Mutating a minibinder against a bacterial HxlR-type helix-turn-helix protein

A tyrosine stands on one of the target's strands, just ahead of a loop that carries an isoleucine and a pair of prolines. The rest of the site is formed largely by helices rich in arginine and lysine. The target is a bacterial HTH hxlR-type domain-containing protein, and the binder is a helical chain of 90 residues. All structures and binding outcomes here are computed, and none has been tested by experiment.

Target sequence: MARTAAVTECPMDWVLRILMGPWTTYILWVLLRSGPSRFGEIKRQVPGISAKVLTERLRMLESTGIVDRRYEATIPPRVTYSLTRRGEELRLVLNQLNELARQWRAADGKAVPAKEDEVRIAPPPAGGSAPAPMHAAEPAE

Starting binder: MDELFEILEDEEDEAAKEFIEVIKKYRKVFEELMKKYGIDEDDMIQFLYFIYENFKDGKITLEELLYLMDVAENKGFEAFVKLLFKLISR

Each round mutates the working design, the best binder found up to that point, and is judged against it.

Round 1. When introduced into the starting binder, D10W/F50V has no appreciable effect on predicted binding. In helix 1, W10 still lies against the target's K52, giving up the aspartate's salt bridge but also its unfavorable closeness to the target's E56. In helix 3, V50 touches the target's R69 and V79 as well as Y71, the partner of the old phenylalanine. Gains and losses may cancel, and neither mutation is kept.

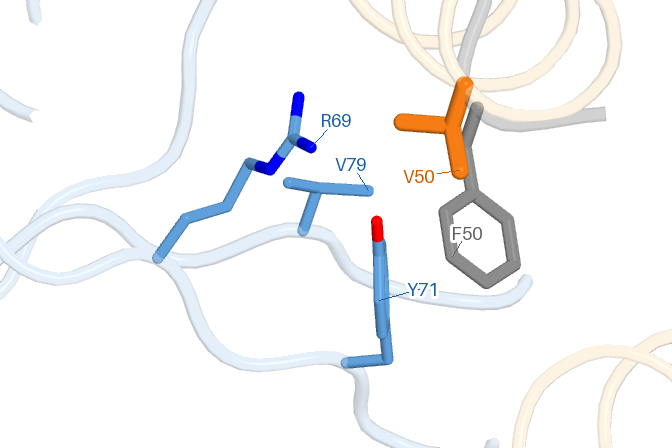
F50V beside target R69, Y71 and V79, with the old side chain gray, the new one orange and the target's residues blue. Only one of the repeated predictions is pictured each time, with dashes for its possible hydrogen bonds; the text follows the consensus of the predictions, so the two can differ.

Round 2. Once F77L is made, the modelled interaction with the target is strengthened. The leucine, in helix 5, rests on the target's P76 and P77 just as the phenylalanine did, so its own contacts do not explain the gain. Elsewhere, binder E53 forms a hydrogen bond to target Y71 and binder F85 reaches target E72, which hints that the smaller side chain lets the surfaces settle differently. F77L enters the working design.

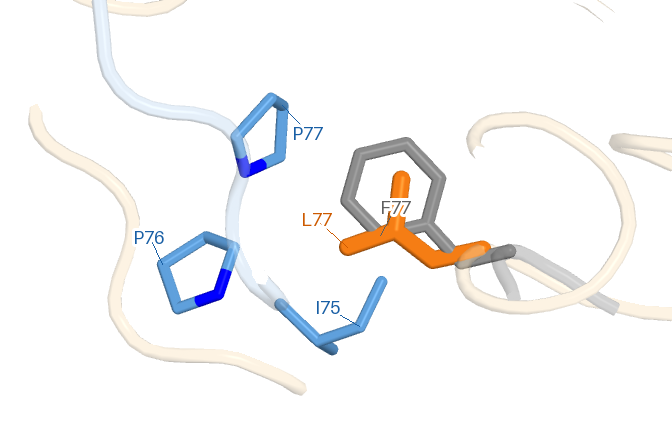
F77L and the target's I75, P76 and P77.

Round 3. Predicted affinity for the target after D42V/F47Y is essentially unchanged. Both positions lie in helix 3. V42 keeps the aspartate's contact with the target's F39 and K43 but cannot form its salt bridge to the lysine, while Y47 adds the target's V79 to the existing contact with P77. The extra packing might offset the lost charge pair. The working design stays as it is.

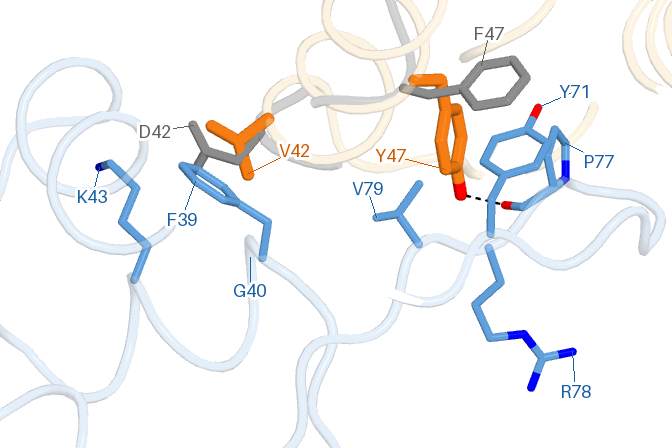
D42V/F47Y with target F39, K43, P77, V79 and their neighbors.

Round 4. Engineered into the working design, M34A/F50Y tightens predicted binding. Position 34, in helix 2, has no lasting contact with the target as either methionine or alanine. Y50 retains the ring that lies on the target's Y71 and also meets R69, an arginine whose flat, charged tip suits a polar aromatic neighbor. Binder F47 and I88 now touch Y71, while E53 and F85 let go of it. The tyrosine is the more visible change, but an indirect effect of the alanine cannot be excluded. Both are carried forward.

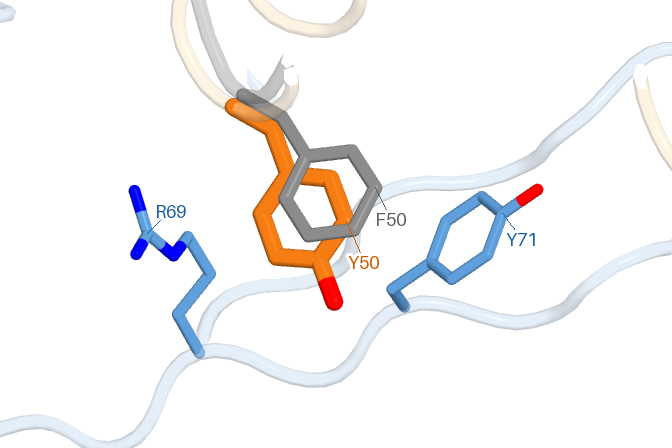
F50Y next to the target's R69 and Y71.

Round 5. Computed binding strength for the I39Y/V81W variant is far lower than for the working design. Y39, in the loop before helix 3, stays on the target's P76 and adds a hydrogen bond to the backbone of P77. W81, in helix 5, keeps the valine's hold on target I75 and P77 but trades A73 for P76. Meanwhile binder Y37, Y50 and L77 lose contact with target I75, R69 and P77, respectively. The added bulk probably crowds the proline loop, and the pair is discarded.

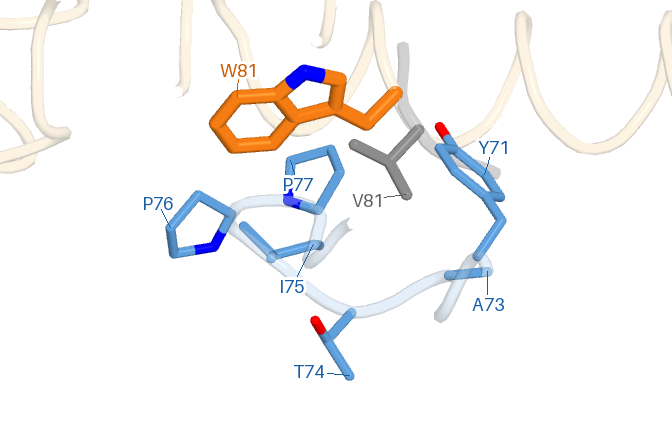
V81W at the target segment from Y71 to P77, including A73, I75 and P76.

Round 6. When introduced into the working design, D42K/Q46I severely impairs predicted binding. The variant has no reliable bound arrangement, so only the old contacts can guide an explanation. A lysine at 42 would face the target's K43, turning attraction into repulsion. An isoleucine at 46, a turn further along helix 3, cannot supply the glutamine's hydrogen bonds to the target's T55 and Y81. Either could be responsible, and neither is kept.

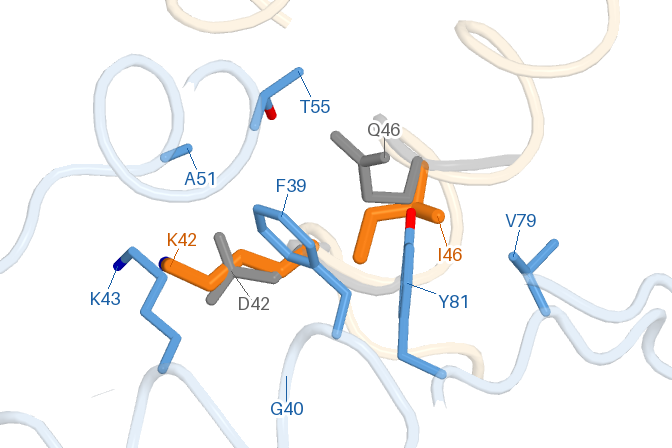
D42K/Q46I laid onto the earlier design's pose, near target F39, K43, T55 and Y81.

Round 7. Once E11A/D43E is made, the modelled interaction is badly undermined. A11, in helix 1, loses the glutamate's salt bridge to the target's R59, although binder E53 takes up that arginine. E43, in helix 3, still pairs with the target's R38 but lacks the aspartate's hydrogen bond to the backbone of G40. The nearby salt bridge from binder D40 to target R44 also disappears. Side-chain length may therefore matter at 43 as well as charge, though the loss at 11 could contribute. Both mutations are dropped.

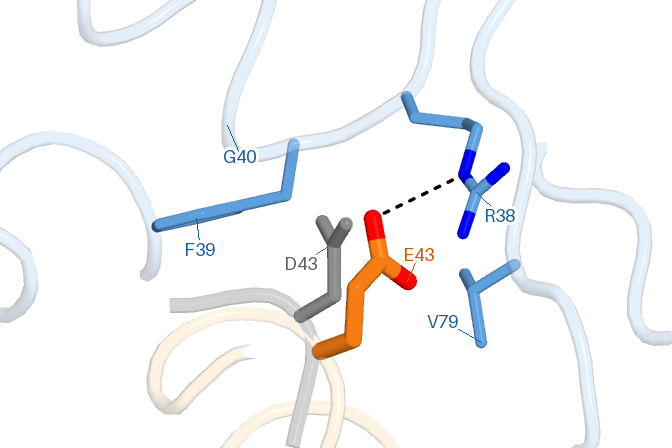
D43E with the target's R38, F39, G40 and V79.

Round 8. Affinity for the target after Y37W/D43Y is predicted to be sharply reduced. W37, in helix 2, spreads from the target's I75 onto P76 and P77. Y43 turns to the same prolines and hydrogen-bonds to the backbone of P77, abandoning the aspartate's links to target R38 and G40. Binder D40 again parts from target R44. More contact with the loop apparently does not pay for these polar losses, and the working design is retained.

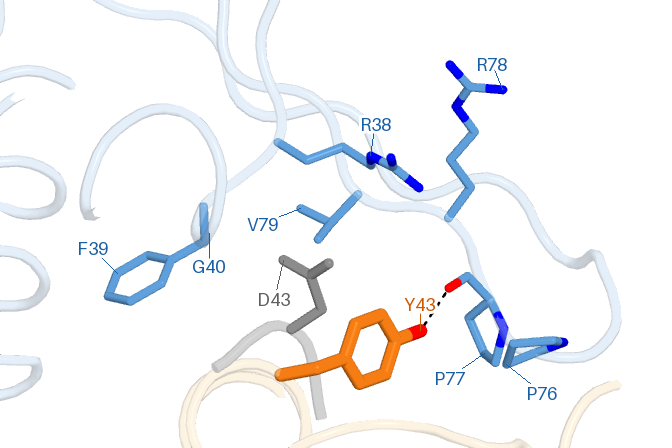
D43Y among target R38, G40, P76, P77 and neighboring residues.

Round 9. Engineered into the working design, Y50T loosens predicted binding. The threonine still touches the target's Y71 but no longer reaches R69, and binder F47 slips off Y71 as F85 returns to it. This lone mutation shows that tyrosine is preferred to threonine here, plausibly because the short polar side chain covers less of that surface. Y50 remains.

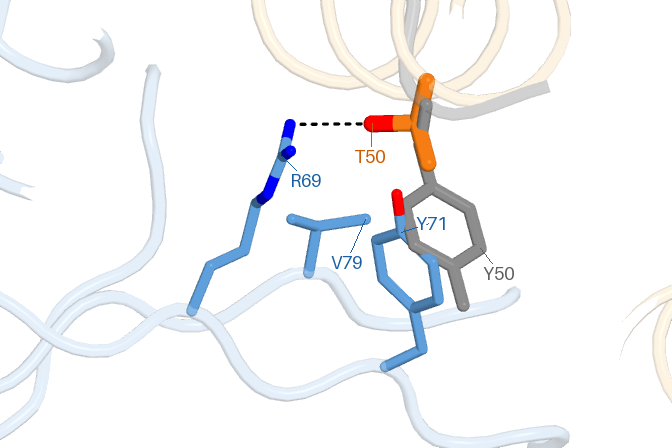
Y50T facing the target's R69, Y71 and V79.

Round 10. Computed binding strength for the Q46M/L84H variant is higher than for the working design. The glutamine at 46 touched the target's F39 and hydrogen-bonded to T55 and Y81. Methionine packs against all of these and against V79, so a flexible nonpolar chain seems to suit this largely hydrophobic patch, even without the hydrogen bonds. In helix 5, H84 lies on the target's Y71 as the leucine did. The effects are not tested separately, and both mutations join the working design.

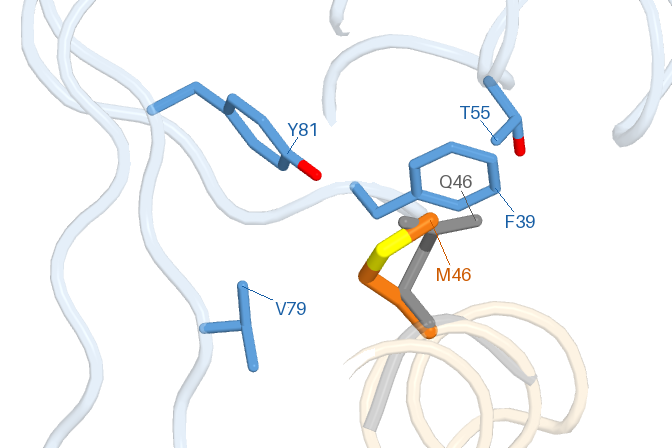
Q46M with target F39, T55, V79 and Y81.

Round 11. When introduced into the working design, I39V/D40F greatly impairs predicted binding. Both residues belong to the binder loop before helix 3. V39 preserves the contact with the target's P76, whereas F40 leans on target R38 and gives up the salt bridge to R44. Binder D42 loses its pairing with target K43, and binder D43 its hydrogen bond to target G40. The disturbance seems to run through the whole acidic cluster, and the pair is rejected.

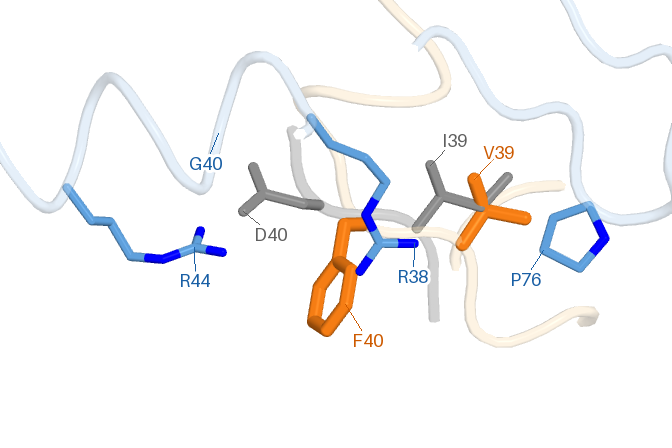
I39V/D40F near the target's R38, G40, R44 and P76.

Round 12. Once Y50P/E78Q is made, the modelled interaction is much weakened. P50 only grazes the target's R69 and leaves Y71, from which binder H84 also withdraws. Proline has no backbone amide hydrogen, so it may distort helix 3 in addition to removing the aromatic ring. Q78, in helix 5, keeps the glutamate's contact with target I75, which makes the proline the likelier cause. Neither is adopted.

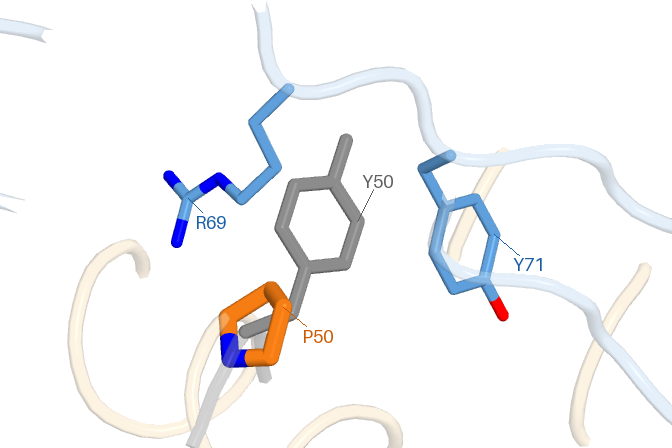
Y50P alongside target R69 and Y71.

Round 13. Predicted affinity for the target after M46K/Y50M is reduced. K46 still lies against the target's F39, V79 and Y81, and hydrogen-bonds to Y81, but it loses T55 and brings a positive charge close to R69. M50 touches target Y71 without reaching R69, and binder H84 leaves Y71. Charge repulsion and the missing ring are both reasonable explanations. The working design keeps M46 and Y50.

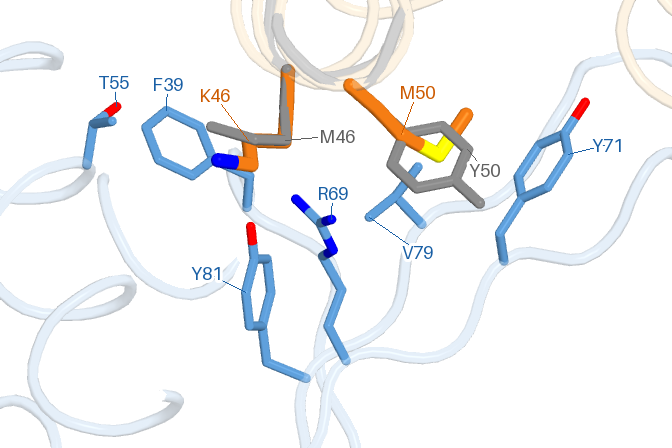
M46K/Y50M with target F39, T55, R69, Y71, V79 and Y81, the old binder being laid onto the new pose.

Round 14. Engineered into the working design, D40I drastically loosens predicted binding. The isoleucine only brushes the target's R44, with which the aspartate formed a salt bridge. The effect extends into helix 3, where binder D42 no longer packs against target K43 and M46 loses target T55 and V79. Made alone, this mutation shows the value of the aspartate, which may help position the helix and whose removal could also account for round 11. D40 stays.

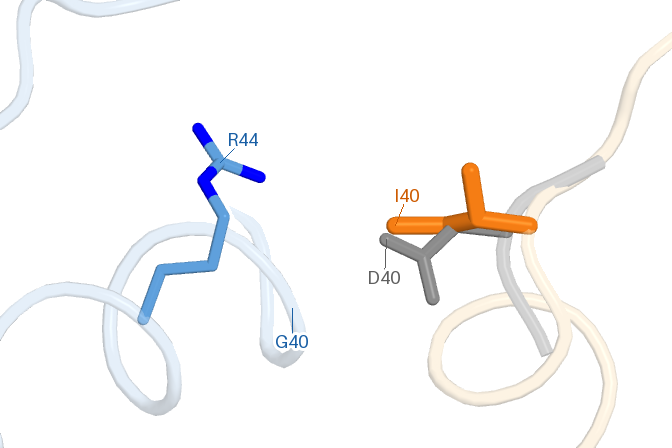
D40I beside the target's G40 and R44.

Round 15. Computed binding strength for the D42V variant is lower than for the working design. The valine holds on to the target's F39 but loses both packing and salt bridge with K43, and binder M46 comes away from target T55, V79 and Y81. The same mutation was tolerated in round 3, where it came with F47Y, had glutamine at 46 and still touched K43. Its cost thus appears to depend on its surroundings. D42 is retained.

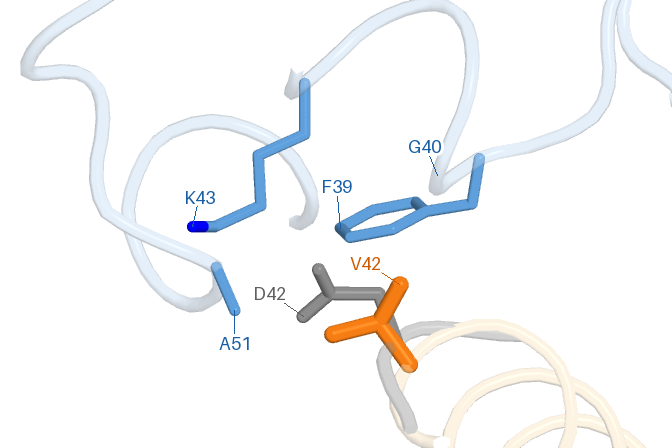
D42V with target F39, G40, K43 and A51.

Round 16. When introduced into the working design, D13N leaves predicted binding about the same. Position 13 lies in the loop after helix 1, and neither aspartate nor asparagine makes steady contact with the target. The charge there presumably matters little, and the mutation is not taken up.

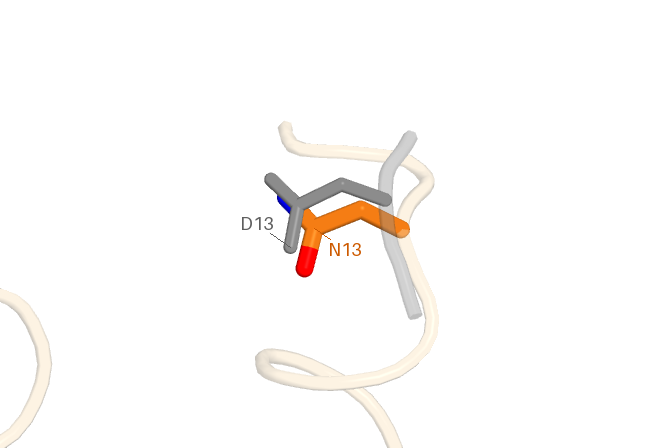
D13N, with no target residue close enough to be drawn.

The best design overall is the one from round 10, carrying M34A/Q46M/F50Y/F77L/L84H. Its interface is modelled with confidence, and it is predicted to bind far better than the starting binder.

Final binder: MDELFEILEDEEDEAAKEFIEVIKKYRKVFEELAKKYGIDEDDMIMFLYYIYENFKDGKITLEELLYLMDVAENKGLEAFVKLHFKLISR

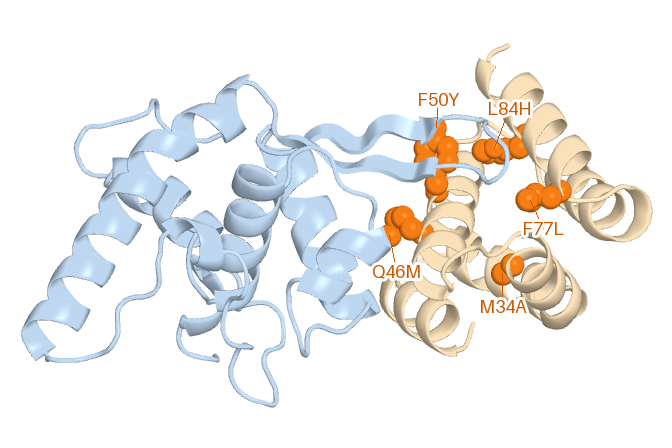
The whole final complex, with the target pale blue, the binder pale orange and the side chains that differ from the start as orange spheres.

For this target, the predictions favor a binder with an acidic cluster next to a packed, mostly nonpolar surface. Binder D40, D42 and D43 pair with target R44, K43 and R38, respectively, and D43 also reaches the backbone of target G40. The evidence is clearest for aspartate at 40, depends on context at 42, and comes only from paired mutations at 43. Binder E11 and E53 add salt bridges to target R59 and R69.

The preferred packing residues are methionine at 46, against target F39, T55, V79 and Y81, and tyrosine at 50, across target R69 and Y71, with binder F47 and H84 also on Y71. The target's proline loop seems best met by moderate aliphatic side chains such as binder I39, L77 and V81. The predictions argue against nonpolar replacements for the aspartate at 40 and against threonine or proline at 50. Less directly, they caution against lysine at 42 or 46 and against additional large rings around the proline loop.